# Reshaping a nanobody interface, trial by trial

Our target is the CHRD domain-containing protein from Sandaracinus amylolyticus.

Target sequence: MIGLAVVGCGDDDEDAAFTSMLSLTTVEEVPVCPAAGADAMGSGDVLIDADGTSIRVMNLFYSGLSGPATAGHIHFGDRGEAGPVILPFADVTSPIDETFTAADYPASPPEGAPADFTAFVDAVRRGETYVNIHTEACAPGEIRAQIE

Starting nanobody, numbered sequentially along the chain: QVQLQESGGGLVQAGGSLRLSCAASGSISSNYDMGWYRQAPGKEREFVAGISSDGTTNYADSVKGRFTISRDNAKNTVYLQMNSLKPEDTAVYYCAVASGGLGLALLRYPNLVDYWGQGTQVTVSS

Predicted structure:
Amino acid sequence: MIGLAVVGCGDDDEDAAFTSMLSLTTVEEVPVCPAAGADAMGSGDVLIDADGTSIRVMNLFYSGLSGPATAGHIHFGDRGEAGPVILPFADVTSPIDETFTAADYPASPPEGAPADFTAFVDAVRRGETYVNIHTEACAPGEIRAQIE
Amino acid sequence: QVQLQESGGGLVQAGGSLRLSCAASGSISSNYDMGWYRQAPGKEREFVAGISSDGTTNYADSVKGRFTISRDNAKNTVYLQMNSLKPEDTAVYYCAVASGGLGLALLRYPNLVDYWGQGTQVTVSS
């Protein structure tokens, strides 16, 4: 998946900024949580700078959850998979605004996950990651959006 | 953000004891649950024990009565006292941290662990 192309040269994708508009829903979760709020939803944006040195989750609002949000993350996994946490949000109070750099990447990444931040940025650009929000009633996750 | 360093692994005879430590550095709050997982060769990583910031503990059935988890919140350190060790306890032991406040609910799922240590080898000889 290509997020943005800004110039017509052969390696422009390496320099292009990436943006993804998130629509977090209960039906995207794996597994779908039976206890999820009937109207649970969220929206937000993911931005990667042109140099691929930061990932920012911004304007991430949610409503209608079964209870207070207890955690939120960027996970490594394709749509339809329940993948490992890679980047935990420090504050899940809506709206969420978190910026991650190489310094935030796990020193001991989960097995199968990208080895470093640069490889993780590539995985984000390829649509191999997702954002979700967790609650007490939905510990595996209540609402989710693939980053694409 | 948070880095986890395990220590205390090694080789021990069956019936022996080891004590693992895991020190967390960086900005960690008392609202995190801490615990231990282990992974034997060719097997999936499995939950061993967890402890919440208020001292609530949970153990895998295979270690109940033999292992004791504790934490020192002032040092951001979790410990695993392993007694009556068996050859089947042989594994790499990983420190794990997850969001707290839900009775260890997130810590028990490996894909919901926020931070992992590098692991320390425990080998129990017969």

Every structure and change in binding we discuss is a computational prediction rather than a measurement.

## Trial 1

We begin with T56->D/D114->Y, and predicted affinity is far lower than for the starting nanobody. Binder position 56, in CDR2, makes no lasting contact either way. In CDR3, D114 hydrogen-bonds to target H73 and rests against target P88. Tyrosine lies against target V85 and P88, but the hydrogen bond goes, the pose shifts, and binder Y115 leaves P88. That makes position 114 the likelier culprit. The starting nanobody remains the parent sequence, our best so far.

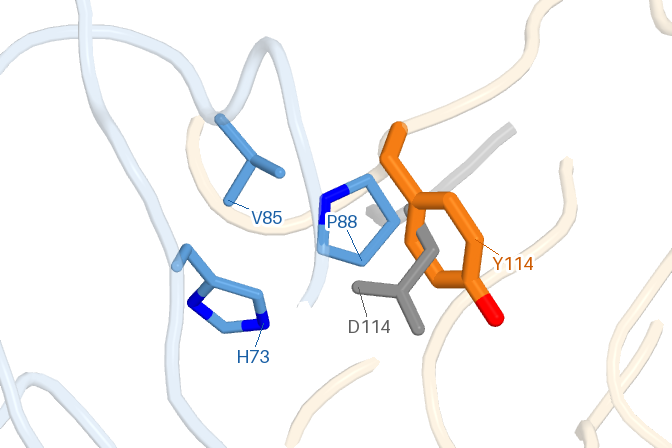
D114->Y near target H73, V85 and P88, with the old side chain gray, the new one orange and target residues blue. These views use one predicted model apiece and draw its polar contacts as dashes; the description keeps to bonds found in a majority of the models.

## Trial 2

With L112->F/V113->I, both in CDR3, predicted affinity is much lower. In the parent sequence, L112 sits against target H134 and P140, while V113 grazes target V85. The variant cannot be placed reliably on the target. Both side chains grow, so crowding is plausible, but we cannot separate their effects.

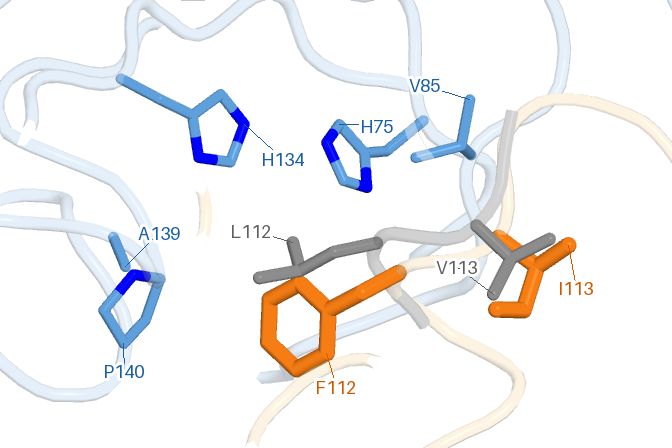
L112->F/V113->I beside target V85, H134 and P140.

## Trial 3

Next come four CDR3 substitutions, L102->Q/Y109->D/L112->V/D114->E, and predicted affinity is higher. Binder Q102 stays against target E136, offering a polar neighbor to that acidic residue. Binder D109 brushes target P140, where tyrosine had no steady partner, and V112 keeps target H134 while letting go of P140.

Binder E114 preserves the hydrogen bond to target H73 and the contact with P88, and its longer side chain also lies along H73. Nearby, binder N111 gains a backbone hydrogen bond to target H75 and a contact with G83. Glutamate's extra reach may help, but the credit belongs to the group. All four enter the parent sequence.

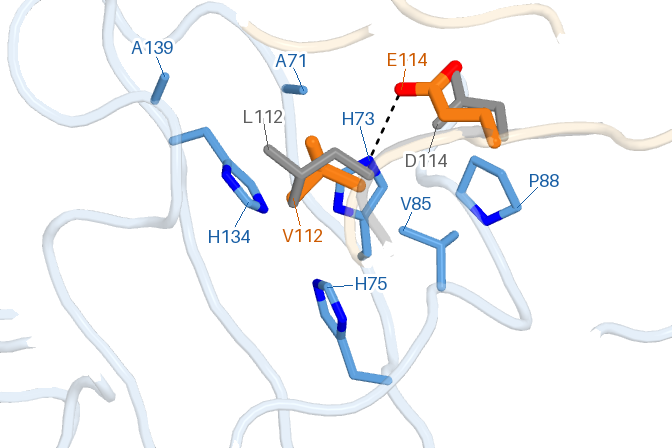
L112->V/D114->E among target H73, H75, P88 and H134.

## Trial 4

S99->T/Q102->M/V113->G/Y115->R gives far lower predicted affinity. In the parent sequence, S99 skims target T70 and A71, Q102 meets target E136, V113 grazes target V85, and Y115 leans on target P88. No dependable arrangement emerges for the variant. Glycine might loosen CDR3, and arginine might replace an aromatic ring poorly, but neither idea is tested alone here.

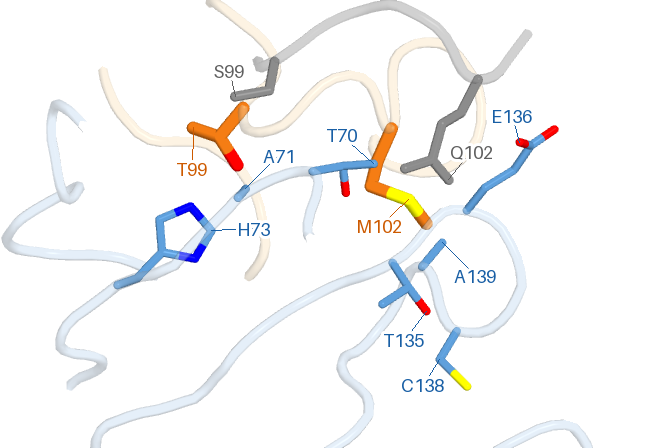
S99->T/Q102->M, laid onto the parent sequence's pose, near target T70, A71 and E136.

## Trial 5

Now take Y115->M by itself: predicted affinity is far lower. The binder's tyrosine rests on P88, in a target strand, whereas methionine finds no lasting partner. Binder L106 also loses target A139, and binder N111 loses its backbone bond to target H75. Aromatic rings often sit well against proline, and we can infer that a flexible hydrophobic chain is a poor replacement here.

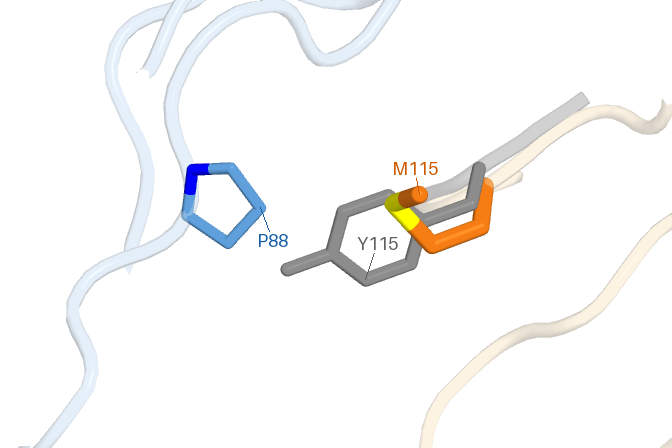
Y115->M next to target P88.

## Trial 6

For E114->H, predicted affinity is much lower. The binder gives up a glutamate that hydrogen-bonds to target H73 and fits against both H73 and P88. With histidine, the complex is too uncertain to read new contacts. A ring that is usually neutral probably cannot reproduce the shape and charge of a carboxylate on a flexible arm.

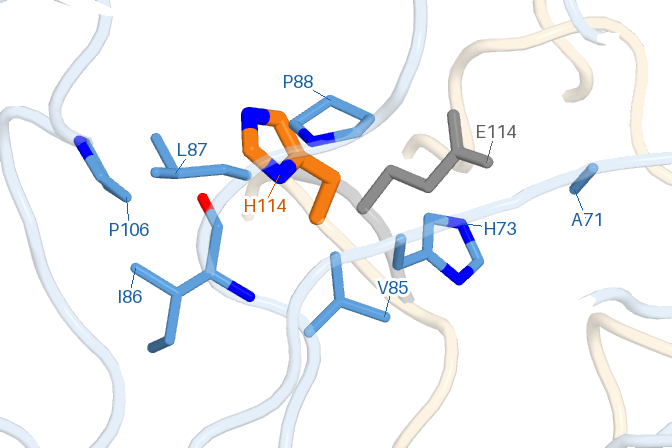
E114->H near target H73, V85 and P88.

## Trial 7

The combination S99->G/Q102->L/V112->L/E114->D leaves predicted affinity lower. Three of these substitutions restore starting residues. Binder G99 loses serine's faint contacts, L102 only grazes target E136, and L112 meets target P140 instead of H134. Binder D114 still hydrogen-bonds to target H73 but lacks glutamate's close fit against H73 and P88.

The bond from binder N111 to target H75 also disappears. Binder Y94 and Q118 pick up target S108 and A107, respectively, apparently without making up the difference. We keep the parent sequence.

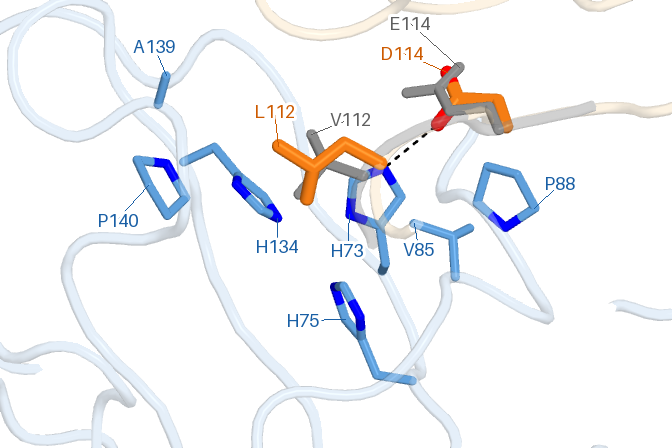
V112->L/E114->D with target H73, P88, H134 and P140.

## Trial 8

Predicted affinity for E114->L is far lower. Leucine offers hydrocarbon surface, but its side chain cannot make the hydrogen bond that binder E114 makes to target H73. The variant has no trustworthy placement, so this is inference, but nonpolar bulk alone seems insufficient here.

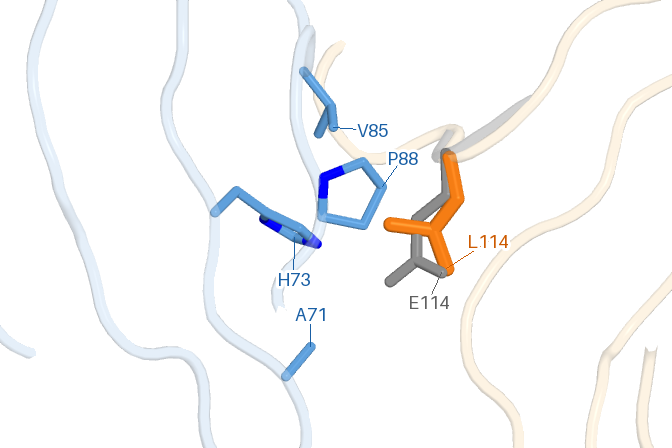
E114->L, overlaid on the parent sequence's pose, beside target H73 and P88.

## Trial 9

We turn to two CDR3 neighbors, G101->L/Q102->G, and predicted affinity comes out higher. Binder position 101 had no steady contact and now settles against T70, on a target strand. Binder G102 trades glutamine's fuller contact with target E136 for light touches on T70 and E136. Meanwhile, binder S99 gains a hydrogen bond to the backbone of target T70.

Moving the bulk along by one position may let the loop fit this strand better. We carry both substitutions forward, without knowing which matters more.

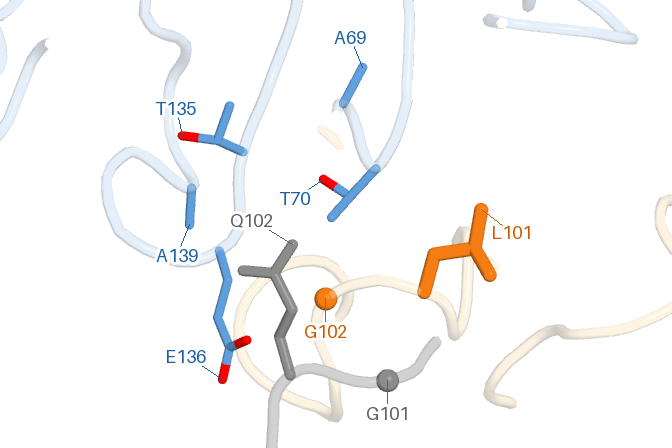
G101->L/Q102->G near target T70 and E136.

## Trial 10

With L101->N, predicted affinity is essentially unchanged. Like leucine, the binder's asparagine rests against target T70, and it adds a hydrogen bond to that residue's backbone. Why no gain? An amide must give up bonds to water to make a new one, and the two effects may cancel. The parent sequence keeps leucine.

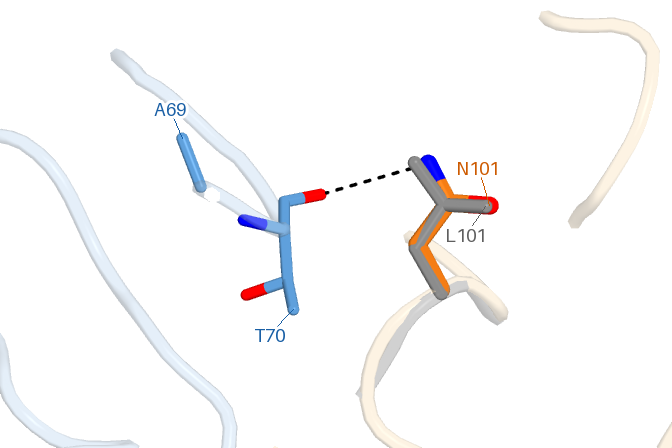
L101->N beside target A69 and T70.

## Trial 11

V112->G/E114->N makes predicted affinity much lower. Binder G112 loses valine's contact with target H134 and only skims H73 and V85. Binder N114 keeps the hydrogen bond to target H73 and the contact with P88, but no longer lies along H73. Binder N111 also loses its bond to target H75. So a hydrogen bond to H73 is not sufficient. Lost charge, shorter reach or a more flexible loop could each contribute.

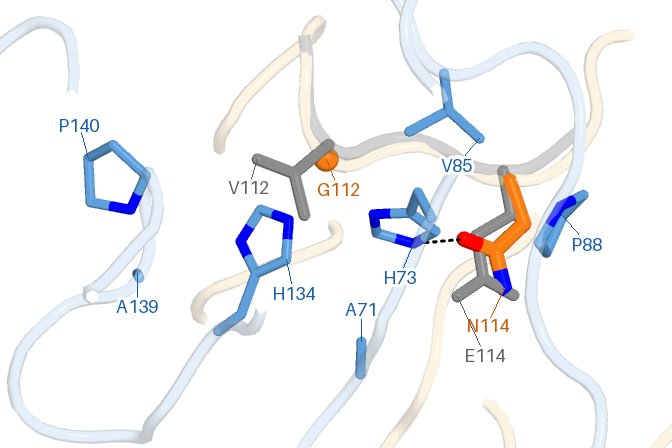
V112->G/E114->N among target H73, V85, P88 and H134.

## Trial 12

The substitution L106->A yields higher predicted affinity. Leucine, in CDR3, sits against A139 in a target loop, which alanine hardly reaches. Binder N111 loses its backbone bond to target H75, and binder V112 loses its contact with target H134.

The contacts do not explain this gain. They do warn us against treating the H75 bond as essential simply because it vanished in some earlier trials. A106 joins the parent sequence.

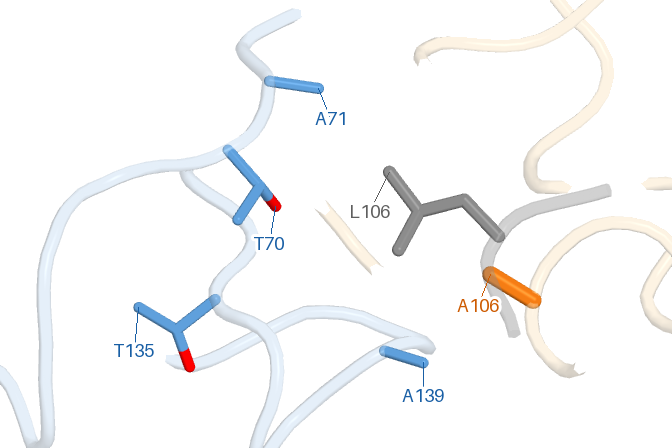
L106->A near target T135 and A139.

## Trial 13

After G102->Y/Y115->T, predicted affinity is far lower. Binder G102 lies just within reach of target T70 and E136, where a large ring may be hard to accommodate. Threonine at binder position 115 removes the ring that meets target P88. Either could be responsible, and the variant's placement is too uncertain to tell us.

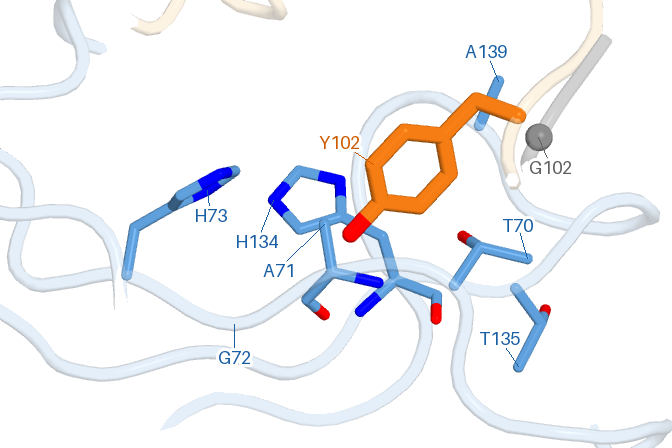
G102->Y, laid onto the parent sequence's pose, near target T70, H134 and T135.

## Trial 14

Consider E114->A: here predicted affinity is much lower. Alanine removes both the binder carboxylate that bonds to target H73 and most of the side chain lying against H73 and P88. No reliable complex emerges. Since even a small residue fares poorly, crowding alone is unlikely to explain this position's sensitivity.

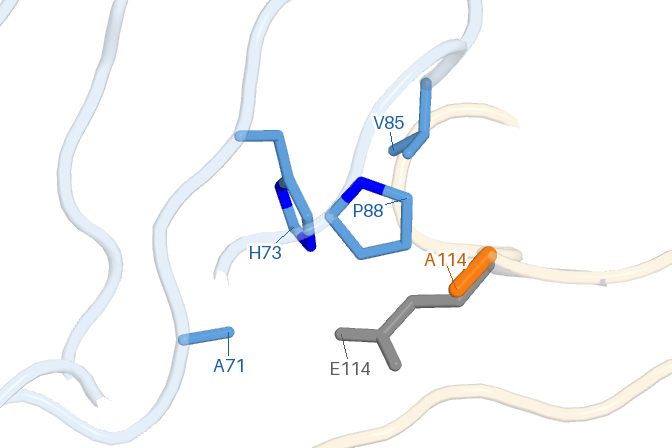
E114->A with target H73, V85 and P88.

## Trial 15

The pair S99->K/Y115->L gives far lower predicted affinity. Binder S99 hydrogen-bonds to the backbone of target T70, and lysine may be too long to do the same. Leucine replaces the binder's aromatic partner for target P88. We have no dependable view of the new contacts, so the loss could come from either site or both.

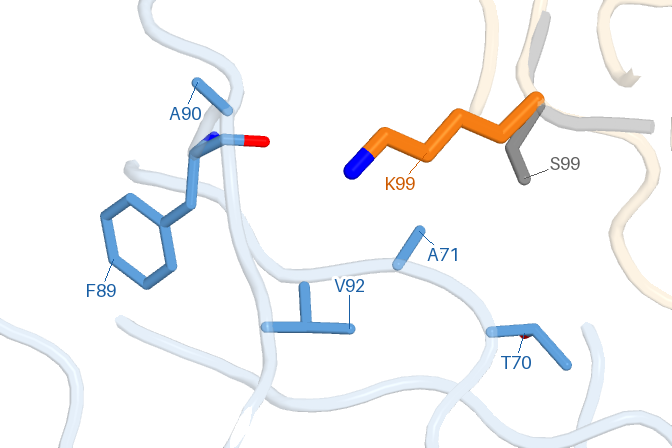
S99->K, overlaid on the parent sequence's pose, near target T70, A71 and F89.

## Trial 16

For S99->H/G102->F/V113->W/Y115->L, predicted affinity is far lower. Rings replace three smaller binder residues: S99, bonded to target T70; G102, close to target T70 and E136; and V113, grazing target V85. The tyrosine against target P88 goes too. Crowding and lost contacts are both reasonable guesses, as the variant cannot be positioned with confidence.

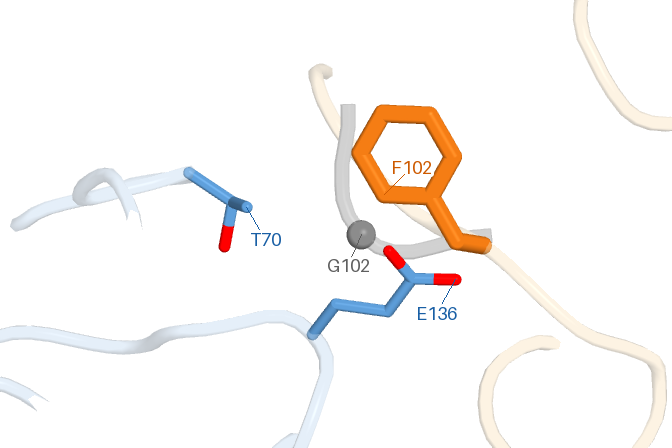
G102->F, laid onto the parent sequence's pose, beside target T70 and E136.

## Trial 17

With V113->S, predicted affinity is lower. Valine and serine at this binder position both make only glancing contact with target V85, so the contacts offer no explanation. Perhaps valine's branched, nonpolar side chain helps hold CDR3 in shape. The parent sequence keeps V113.

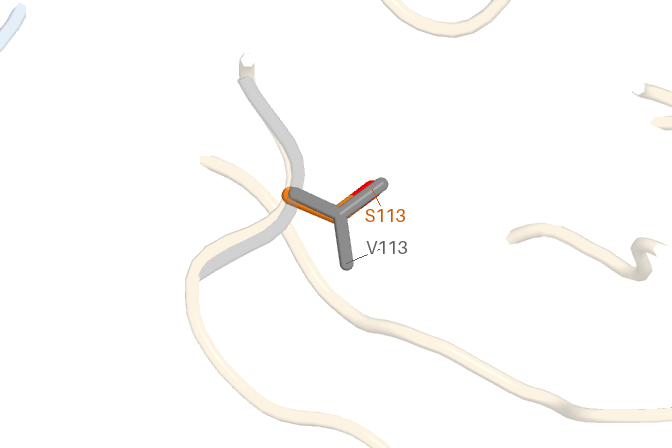
V113->S, with no target residue close enough to be drawn.

## What this target wants from a binder

The best design overall comes from trial 12: QVQLQESGGGLVQAGGSLRLSCAASGSISSNYDMGWYRQAPGKEREFVAGISSDGTTNYADSVKGRFTISRDNAKNTVYLQMNSLKPEDTAVYYCAVASGLGGLAALRDPNVVEYWGQGTQVTVSS

Relative to the start, it carries G101->L/L102->G/L106->A/Y109->D/L112->V/D114->E, all in CDR3. Its predicted affinity is far higher, and its interface is modelled with confidence.

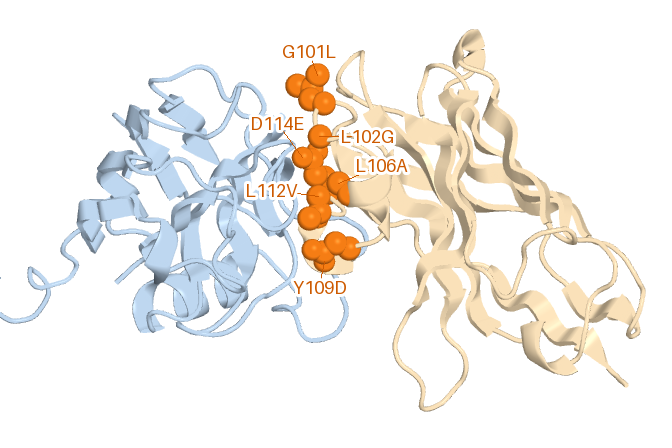
The final complex, with the target pale blue, the binder pale orange and side chains that differ from the start as orange spheres.

Above all, the predictions favor a binder that engages target H73 and P88. Glutamate at binder position 114 combines a hydrogen bond with a close fit, and tyrosine at 115 supplies a ring against the proline. At target T70, they favor binder S99 bonding to the backbone, leucine or asparagine at 101, and glycine beside it at 102. Binder N111 against target G83 and P84, and a hydrogen bond from framework Q39 to target E111, complete the modelled interface, though no trial varies either binder residue.

Elsewhere in the binder, the predictions prefer alanine to leucine at 106 and valine to serine at 113. D109 and V112 arrive as part of a group, so their individual value remains uncertain.

What should we avoid? Histidine, leucine or alanine at 114 each gives far lower predicted affinity, as does every variant that replaces Y115. Large rings at 99, 102, 112 and 113 also deserve caution, although they appear only alongside other substitutions. The predictions favor keeping E114 and Y115 in place, with modestly sized side chains along the loop that leads to them.